# Substitutions in a helical minibinder against a DUF3168 protein

The target is a DUF3168 domain-containing protein from Hyphomicrobiales: MASPSRELVLCARDRLLKAATITALVGNRVWYRAPENAEFPHIANFDTFGIRDDATCVTGEEITLNIHVWTRGGMDPLQDARSIAFEVGRALHGFPLALPSNQLVTLDHRGDRVFYDRDDLTGHGVVEFRAIVQSNA

The starting design is a 66-residue minibinder: NNETDSGEQMAALARVEAQLERLLRRLQRQLRQAIAEGASPRKIDKIEFLIRESHKMLMRVRRLMQ

The predicted pose of the binder on its target:
Amino acid sequence: MASPSRELVLCARDRLLKAATITALVGNRVWYRAPENAEFPHIANFDTFGIRDDATCVTGEEITLNIHVWTRGGMDPLQDARSIAFEVGRALHGFPLALPSNQLVTLDHRGDRVFYDRDDLTGHGVVEFRAIVQSNA
Amino acid sequence: NNETDSGEQMAALARVEAQLERLLRRLQRQLRQAIAEGASPRKIDKIEFLIRESHKMLMRVRRLMQ
């Protein structure tokens, strides 16, 4: 049985790969970890942070999920990152991901940050989600 | 491909629907038990919140299956 965070990440990535609005922008470049010399644009780094709440006798976990977007080149990498971040948020917000061993109760898009990385050449988006996941019983 | 993807999507949605229905029954039992044992308002509020959110997700699943 995989952890709720792992199932969330796996199913979120799978959803993005099947969303035409995402693949039109990044192709199949949706990775857990970007390869060396990754082409741009791409989506990667599905970071999670969770707190298990067993104190109420209701098994569950609240998970923060951050998905990262990188862009480079063209006229406006920052605006490209913003466009991709917007579509990531739309593709996942409220979407009923079918987790193998857990039940998704909520998946809410919480916000985006878009900025240049330290190299001043790479546009970078961070798309934040909040999920509540219950174990199947 | 489009028809195949739609069939797989419908199967996944049906599984999620069934799981949410089971979760809602479990949460409703947990709510009744919590009320019966005089649990704190915070615990009762949390169970009620989970019921509301699970029901909203169930309605979304059902809409997508139409």
């Amino acid at each position: 049985m995989a952890s709720p965070s792992r199932e969330l990440v796996l199913c979120a990535r799978d959803r993005l790969l099947k969303a035409a609005t995402i693949t039109a922008l990044v192709g199949n470049r949706v990775w857990y970890r970007a390869p060396e010399n990754a082409e741009f644009p791409h989506i990667a780094n599905f970071d999670t942070f969770g707190i298990r709440d067993d104190a109420t006798c209701v098994t569950g976990e609240e998970i923060t999920l951050n998905i990262h977007v990188w862009t480079r080149g063209g006229m406006d990498p920052l605006q490209d990152a913003r466009s991709i971040a917007f579509e990531v948020g739309r593709a996942l917000h409220g979407f009923p991901l079918a987790l193998p061993s857990n039940q998704l109760v909520t998946l809410d898009h919480r916000g985006d940050r878009v900025f240049y990385d330290r190299d001043d050449l790479t546009g970078h988006g961070v798309v934040e989600f909040r999920a509540i996941v219950q174990s199947n019983a | 491909n489009n028809e195949t993807d739609s069939g797989e999507q419908m199967a996944a949605l049906a599984r999620v629907e069934a799981q949410l229905e089971r979760l809602l029954r479990r949460l409703q039992r947990q709510l009744r038990q919590a009320i019966a044992e005089g649990a704190s308002p915070r615990k009762i509020d949390k169970i009620e919140f989970l019921i509301r959110e699970s029901h909203k997700m169930l309605m979304r699943v059902r809409r997508l299956m139409q």

The site centers on the target's loop from His93 to Pro100 and the strand that follows, Gln103 to Leu107. It extends to Ile132 through Ala137 at the end of the chain, and to a loop around Thr56. The binder lays two helices across this surface, the first facing target Ala98, Gln103 and Gln134, the second running from target Thr56 past Ile132 and Thr106 to Pro96.

All structures and binding outcomes here are computed, and none has been measured.

## Step 1: K43Y+E53Y

Both substitutions fall in the second helix, where Lys43 rests against target Thr56 and hydrogen-bonds to its backbone, and Glu53 lies against target Thr106. The pair is predicted to be strongly deleterious. The binder can no longer be placed reliably, so there are no new contacts to interpret, and neither tyrosine can be singled out.

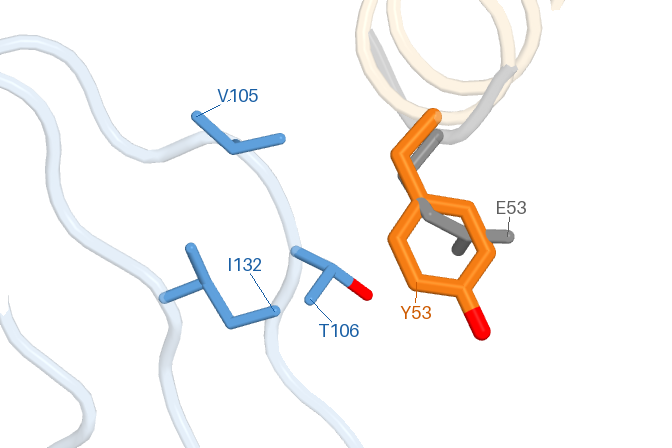
E53Y near target Val105, Thr106 and Ile132, with the old side chain gray, the new one orange and the target's residues blue. The close-ups each come from a single predicted structure, whose polar contacts are dashed; the text follows the consensus of the predictions, so the two can differ.

## Step 2: K46Y+E53G

In the starting design, still the current lead, Lys46 touches target Thr56 and Glu53 touches target Thr106. Replacing both is computed to be neutral, and neither substitution is kept. Binder Tyr46 covers target Thr56 and Val58, while Gly53 only grazes the strand. Either the glutamate contributes little, or the ring makes up for its loss.

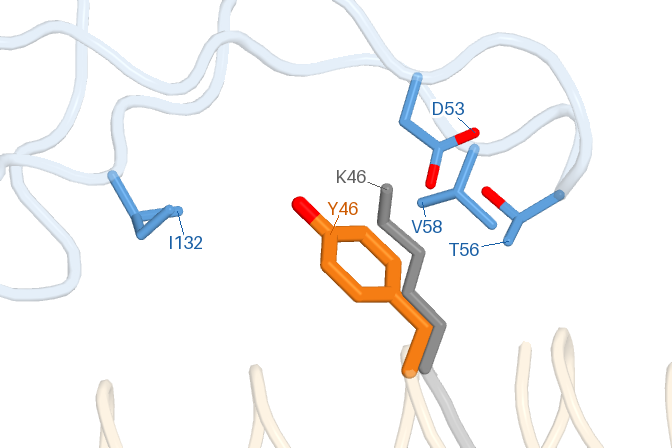
K46Y with target Asp53, Thr56, Val58 and Ile132.

## Step 3: M57L

Binder Met57 sits in the middle of the site, among target Pro96, Leu104 and Thr106. With leucine here, the modelled interaction gets weaker. Leu57 retains target Pro96 and Leu104 but trades Thr106 for Val105. Both side chains are hydrophobic, so the difference is probably shape: the longer, unbranched methionine may follow this surface more closely.

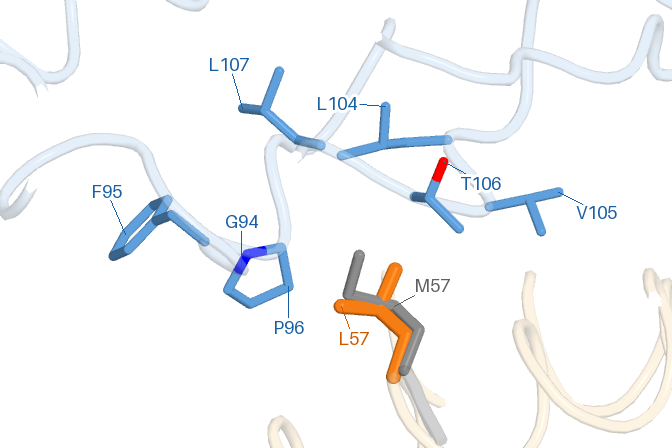
M57L among target Pro96, Leu104, Val105 and Thr106.

## Step 4: Q30I+K43L

Gln30, in the binder's first helix, brushes target Cys57 and Val58, while Lys43 bonds to the backbone of target Thr56. This pair is computed to be highly unfavorable, and no trustworthy arrangement of the complex emerges. A leucine side chain cannot donate lysine's hydrogen bond, which may matter, although the isoleucine could also be responsible.

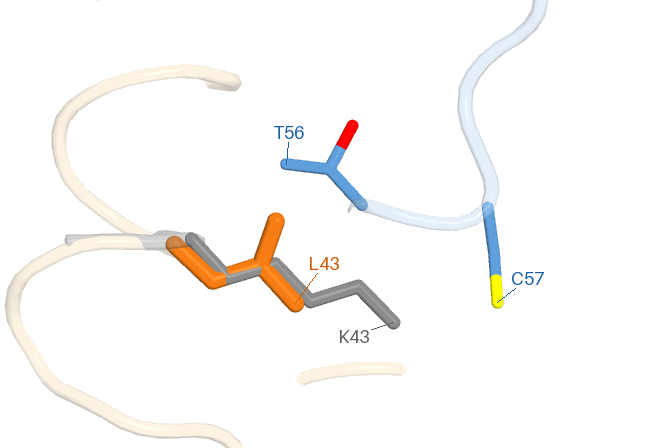
K43L near target Thr56 and Cys57, with the variant laid onto the earlier design's pose.

## Step 5: V16I+R26Y

Binder Val16 contacts target Ala98. Further along the first helix, Arg26 hydrogen-bonds to the backbone of target Ser135 and leans on Ala137. The modelled interaction gets much weaker. Ile16 keeps target Ala98 and adds Pro96, but Tyr26 turns toward target Val58 and the backbone of Cys57. Letting go of the target's chain end is the likelier cause, though the two effects are not separated.

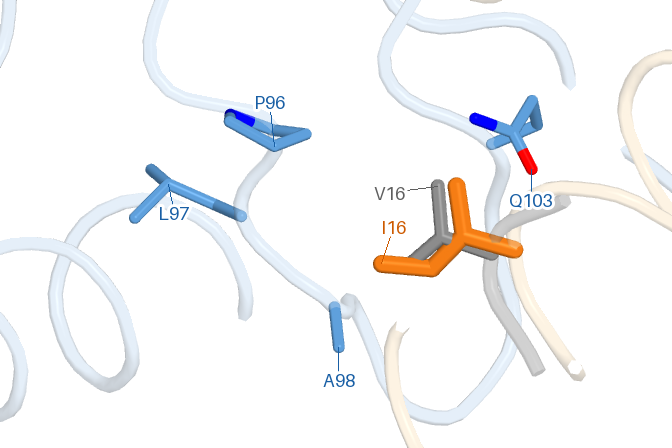
V16I beside target Pro96, Leu97, Ala98 and Gln103.

## Step 6: Q19G+K46Y

Binder Gln19 makes only glancing contact with target Leu99, Asn102, Gln103 and Asn136, and Lys46 lies against target Thr56. The combination is predicted to be beneficial and becomes the current lead.

Tyr46 settles on target Val58. The backbone of binder Leu20 gains a hydrogen bond to target Gln103, and Arg26 now bonds to the backbone of target Ala137 instead of resting against that residue. Glycine may make room for Gln103 to reach the helix. Tyr46 had a different partner in step 2, so the credit cannot be divided cleanly.

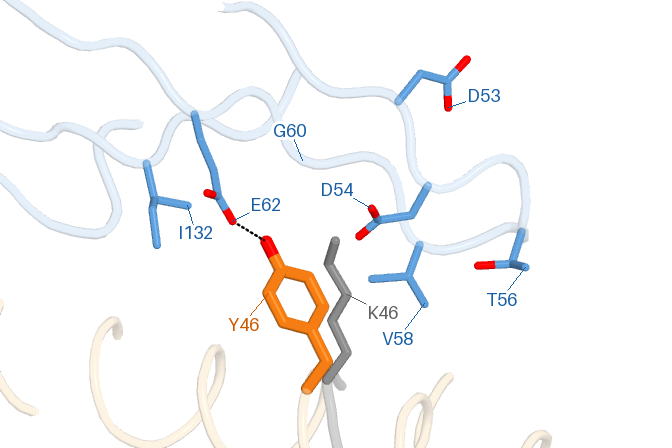
K46Y with target Thr56, Val58, Glu62 and Ile132.

## Step 7: G19N+R26F

In the current lead, Gly19 skims target Gln103, while Arg26 hydrogen-bonds to target Gln134 and the backbones of Ser135 and Ala137. These substitutions are predicted to be strongly deleterious. Phe26 moves to target Cys57 and Val58, much as tyrosine did, and binder Leu20 loses its bond to target Gln103. The repeated shift suggests that a ring cannot replace arginine's long reach and hydrogen-bond donors, though Asn19 may add to the damage.

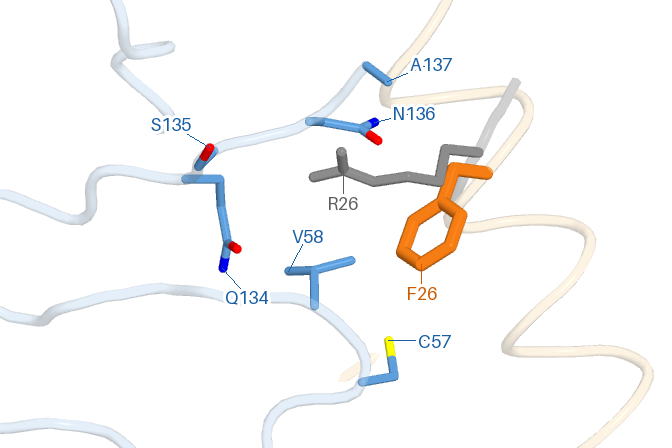
R26F with target Cys57, Val58 and Gln134 through Ala137.

## Step 8: G19Y+M57L

Binder Gly19 is just within reach of target Gln103, and Met57 spans target Gly94, Pro96, Leu104 and Thr106. The result is computed to be highly unfavorable. Tyr19 finds target Asn136, but the bond from binder Leu20 to target Gln103 disappears again, and Leu57 holds only target Pro96. Leucine was already unfavorable alone, and bulk at position 19 may compound the problem.

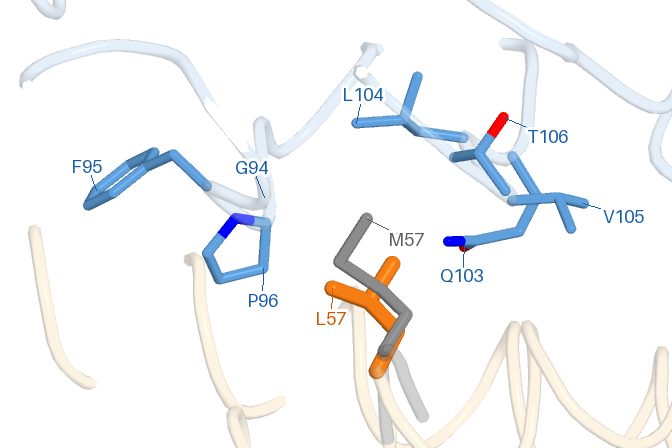
M57L with target Gly94, Pro96, Leu104 and Thr106.

## Step 9: Y46F+R60T

Binder Tyr46 rests on target Val58, and Arg60 lies against target Gly94, bonding to its backbone. The modelled interaction is essentially unchanged, so the current lead stays. Phe46 makes lighter contact with Val58, and Thr60 meets target Pro96. The bond to Gly94 therefore looks replaceable, at least in this combination.

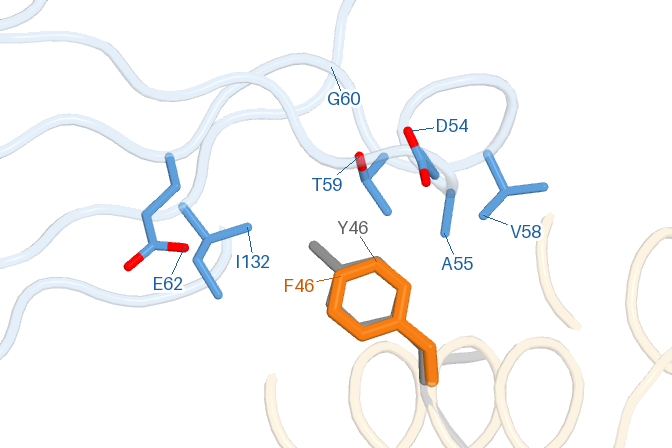
Y46F near target Val58, Thr59, Glu62 and Ile132.

## Step 10: D45A

Asp45, in the binder's second helix, has no persistent contact with the target. Alanine is predicted to be neutral and is not kept. It makes no lasting contact either, which probably explains why removing the charge matters so little.

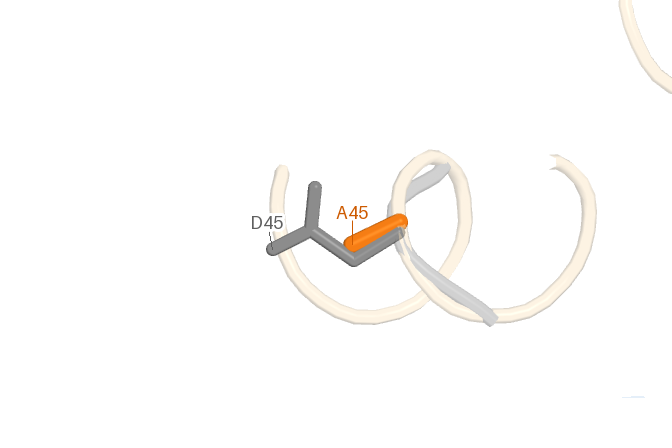
D45A, with no target residue close enough to be drawn.

## Step 11: V16A+K43E

Binder Val16 sits against target Ala98, and Lys43 against target Thr56. Together the substitutions are computed to be unfavorable. Ala16 only grazes target Pro96, Ala98 and Gln103, while Glu43 keeps target Thr56 and bonds to the backbone of Cys57. Poorer hydrophobic packing at position 16, the charge reversal at 43, or both may outweigh that new bond.

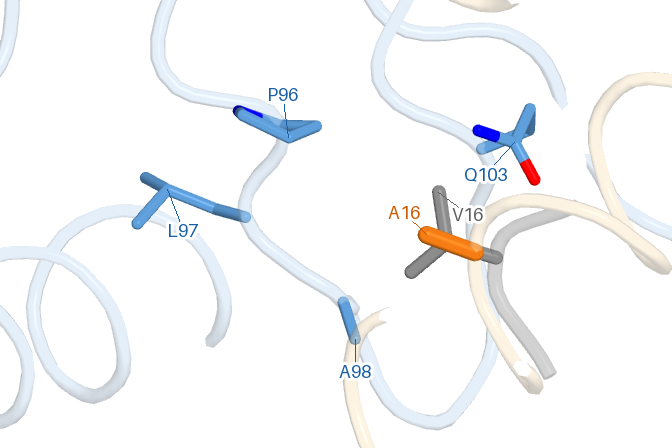
V16A beside target Pro96, Leu97, Ala98 and Gln103.

## Step 12: R15Y+V61T

The binder's Arg15 hovers at the edge of target Ala98, Leu99 and Pro100, and its Val61 touches target Pro96. The modelled interaction gets stronger, and both substitutions join the current lead.

Tyr15 lies on target Ala98 and hydrogen-bonds to the backbone at Leu99 and Pro100. Neighboring binder Val16 now also reaches target Pro96, a residue that Thr61 still touches. Tyrosine plausibly suits this loop by offering a ring for its nonpolar surface and a hydroxyl for its backbone, although it is not tested apart from Thr61.

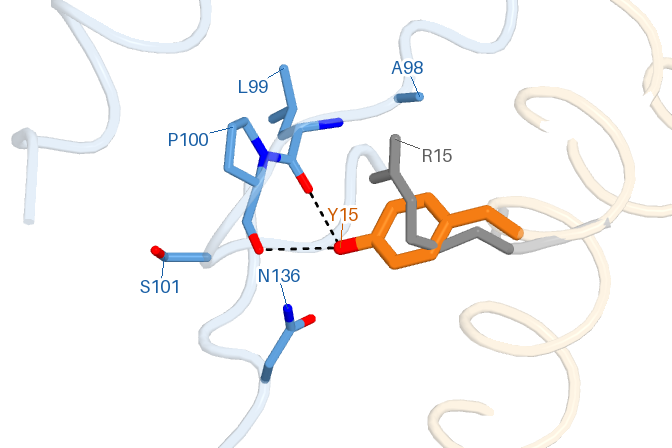
Binder R15Y with target Ala98, Leu99, Pro100 and Asn136.

## Step 13: P41R

Pro41 lies near the start of the binder's second helix, without a stable partner on the target. Arginine is computed to be neutral and is not carried forward. Even this long side chain finds no regular contact, so the position appears to be outside the interface.

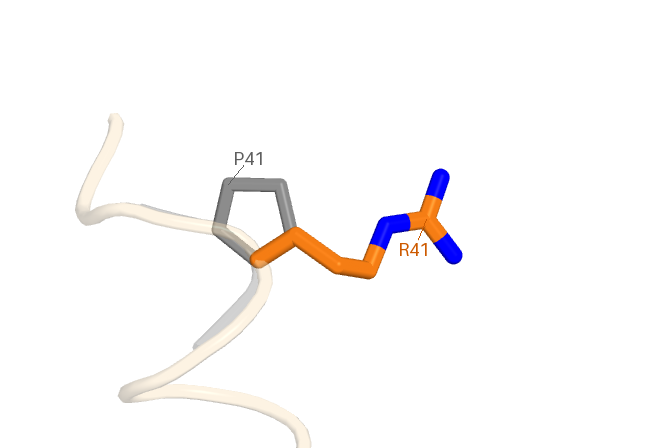
P41R, with no target residue near enough to show.

## Step 14: T61F

Binder Thr61 rests against target Pro96. Phenylalanine here is predicted to be strongly deleterious, and the binder's placement becomes uncertain. No new contacts can be read, but valine and threonine are similar in size and both fit, suggesting that the ring is too large for the space.

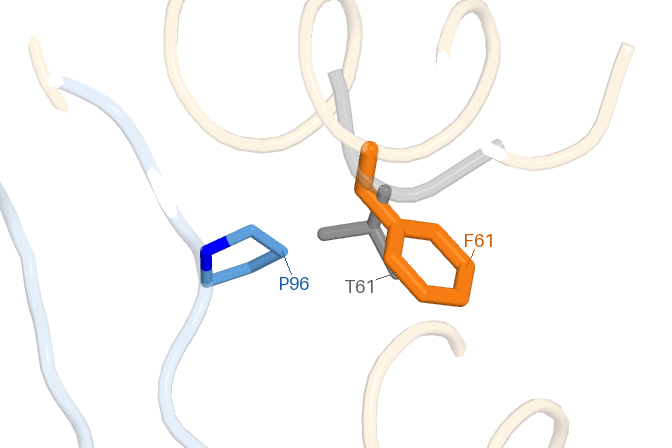
T61F next to target Pro96.

## Step 15: L20K+K43S

Binder Leu20 lies against target Gln103 and bonds to it through its own backbone, while Lys43 touches target Thr56. The modelled interaction gets far weaker. Lys20 hydrogen-bonds to target Gln103 and the backbone of Leu104, and binder Arg26 and Arg60 gain bonds too, but Ser43 loses hold of the target. The added polar contacts may not repay the lost packing or the cost of partly burying a charge.

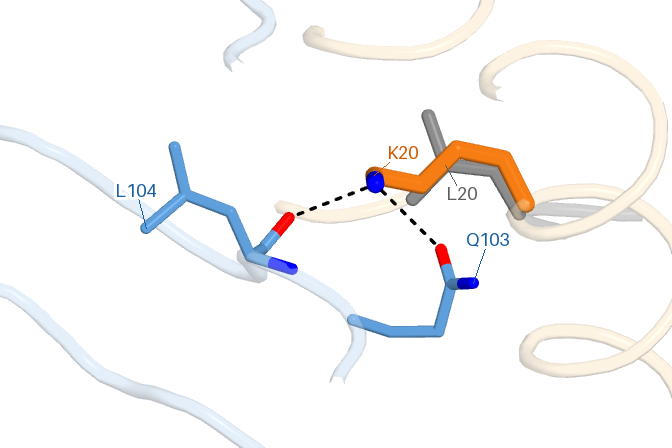
L20K with target Gln103 and Leu104.

## Step 16: D5F

Asp5 sits in the binder's N-terminal loop and has no consistent contact with the target. Phenylalanine is computed to be favorable, and this variant becomes the current lead.

Phe5 lies against target Phe95. Binder Glu3 also forms a salt bridge with the target's Arg15, and binder Arg26 bonds to target Gln134. The gain belongs to this one substitution, probably because the aromatic contact draws the loop onto the target and extends the interface.

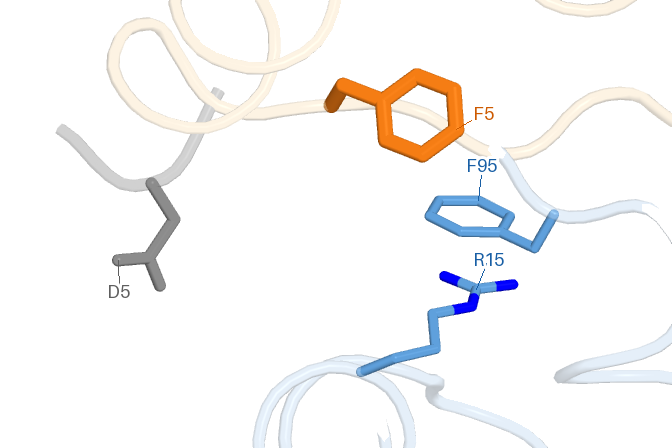
D5F with target Arg15 and Phe95, with the old binder laid onto the new pose.

## Step 17: Y46H

In the current lead, Tyr46 leans on target Thr56. Histidine is predicted to be neutral, so tyrosine stays. His46 keeps that contact, suggesting that a smaller, more polar ring is enough. Elsewhere, binder Arg26 exchanges its bond to target Gln134 for one to the backbone of Asn136.

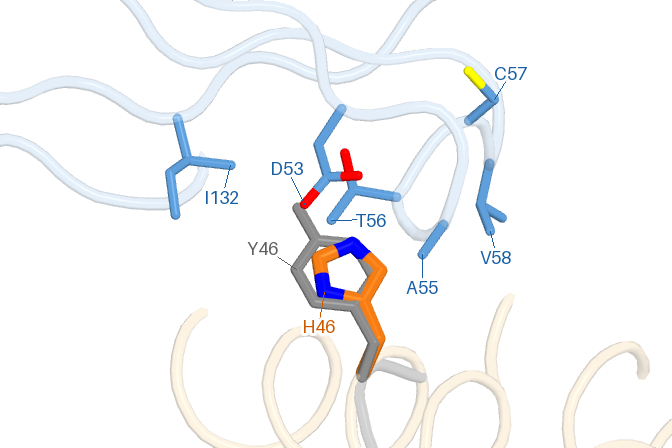
Y46H near target Thr56, Cys57, Val58 and Ile132.

## Step 18: L27I

Leu27, in the binder's first helix, only brushes target Gln134. With isoleucine the modelled interaction stays about the same, and the current lead is retained. Ile27 has no lasting target contact, binder Arg26 loses its bond to Gln134, and Met57 picks up target Phe95. Position 27 seems peripheral enough to tolerate this change in branching.

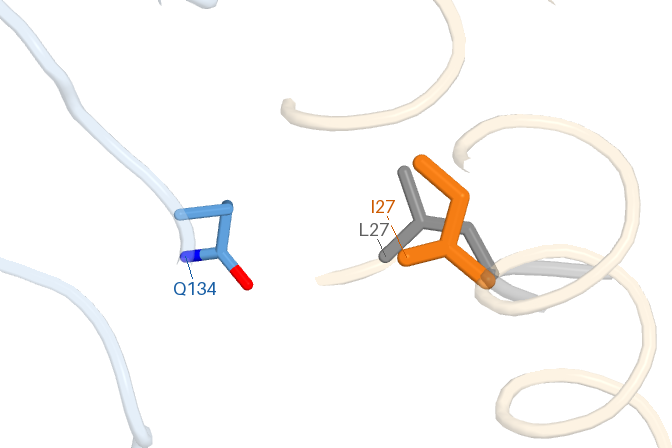
L27I beside target Gln134.

## Step 19: Y46F

This substitution removes the hydroxyl from binder Tyr46, which contacts target Thr56. It is computed to be neutral and is not kept. Phe46 only skims target Thr56 and Val58, and binder Arg26 again gives up its bond to target Gln134. Neither the hydroxyl nor that bond appears essential.

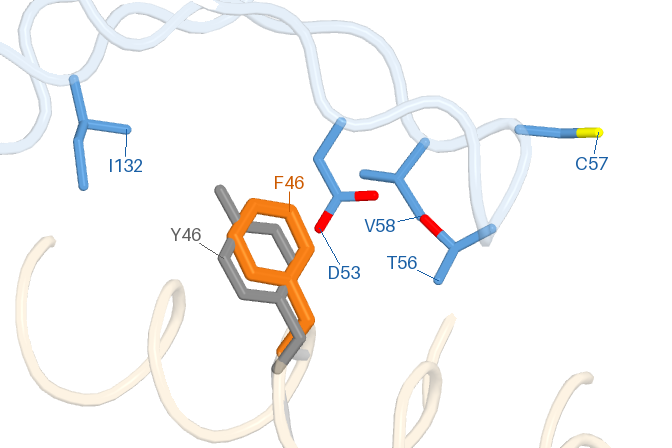
Y46F with target Thr56, Cys57, Val58 and Ile132.

## The best design and what the target favors

The best design overall comes from step 16 and carries D5F+R15Y+Q19G+K46Y+V61T: NNETFSGEQMAALAYVEAGLERLLRRLQRQLRQAIAEGASPRKIDYIEFLIRESHKMLMRTRRLMQ

Its modelled interaction is far stronger than that of the starting design, and its interface is predicted with confidence.

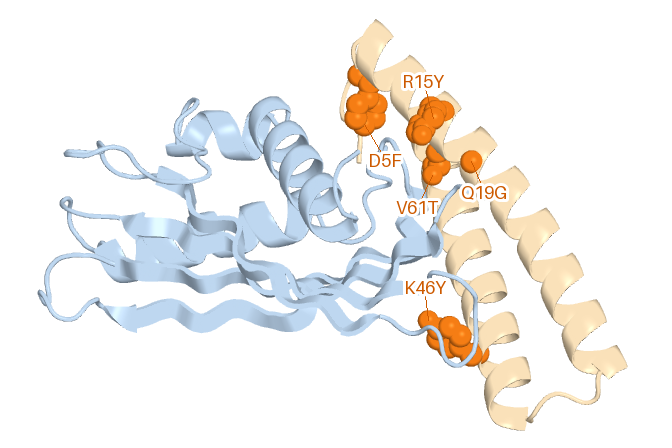
The whole final complex, with the target pale blue, the binder pale orange and the side chains that differ from the start as orange spheres.

The predictions favor close, largely nonpolar coverage of the target's loop from Gly94 to Pro100. On the binder, that means an aromatic ring at position 5 for target Phe95, a tyrosine at 15 that reaches the loop's backbone, and a modest hydrophobic residue such as valine at 16. Around target Pro96, they favor flexible Met57 and a compact valine or threonine at 61, with binder Leu64 alongside. Leucine at 57 and phenylalanine at 61 are each predicted to be deleterious alone.

Along the first helix, the favored design has glycine at 19, leucines at 20 and 23 against target Gln103, and Arg26 bonding to the backbone at the target's chain end. In the second, it keeps Lys43 beside target Thr56 and the untested Phe49 on target Ile132. The predictions argue against rings at 26, asparagine or tyrosine at 19, lysine at 20 and replacing Lys43, although all that evidence comes from paired substitutions. Binder position 46 accepts several rings, and the substitutions at 27, 41 and 45 make little difference. Across the site, the predictions favor hydrogen bonds that accompany well-fitted packing over those gained at its expense.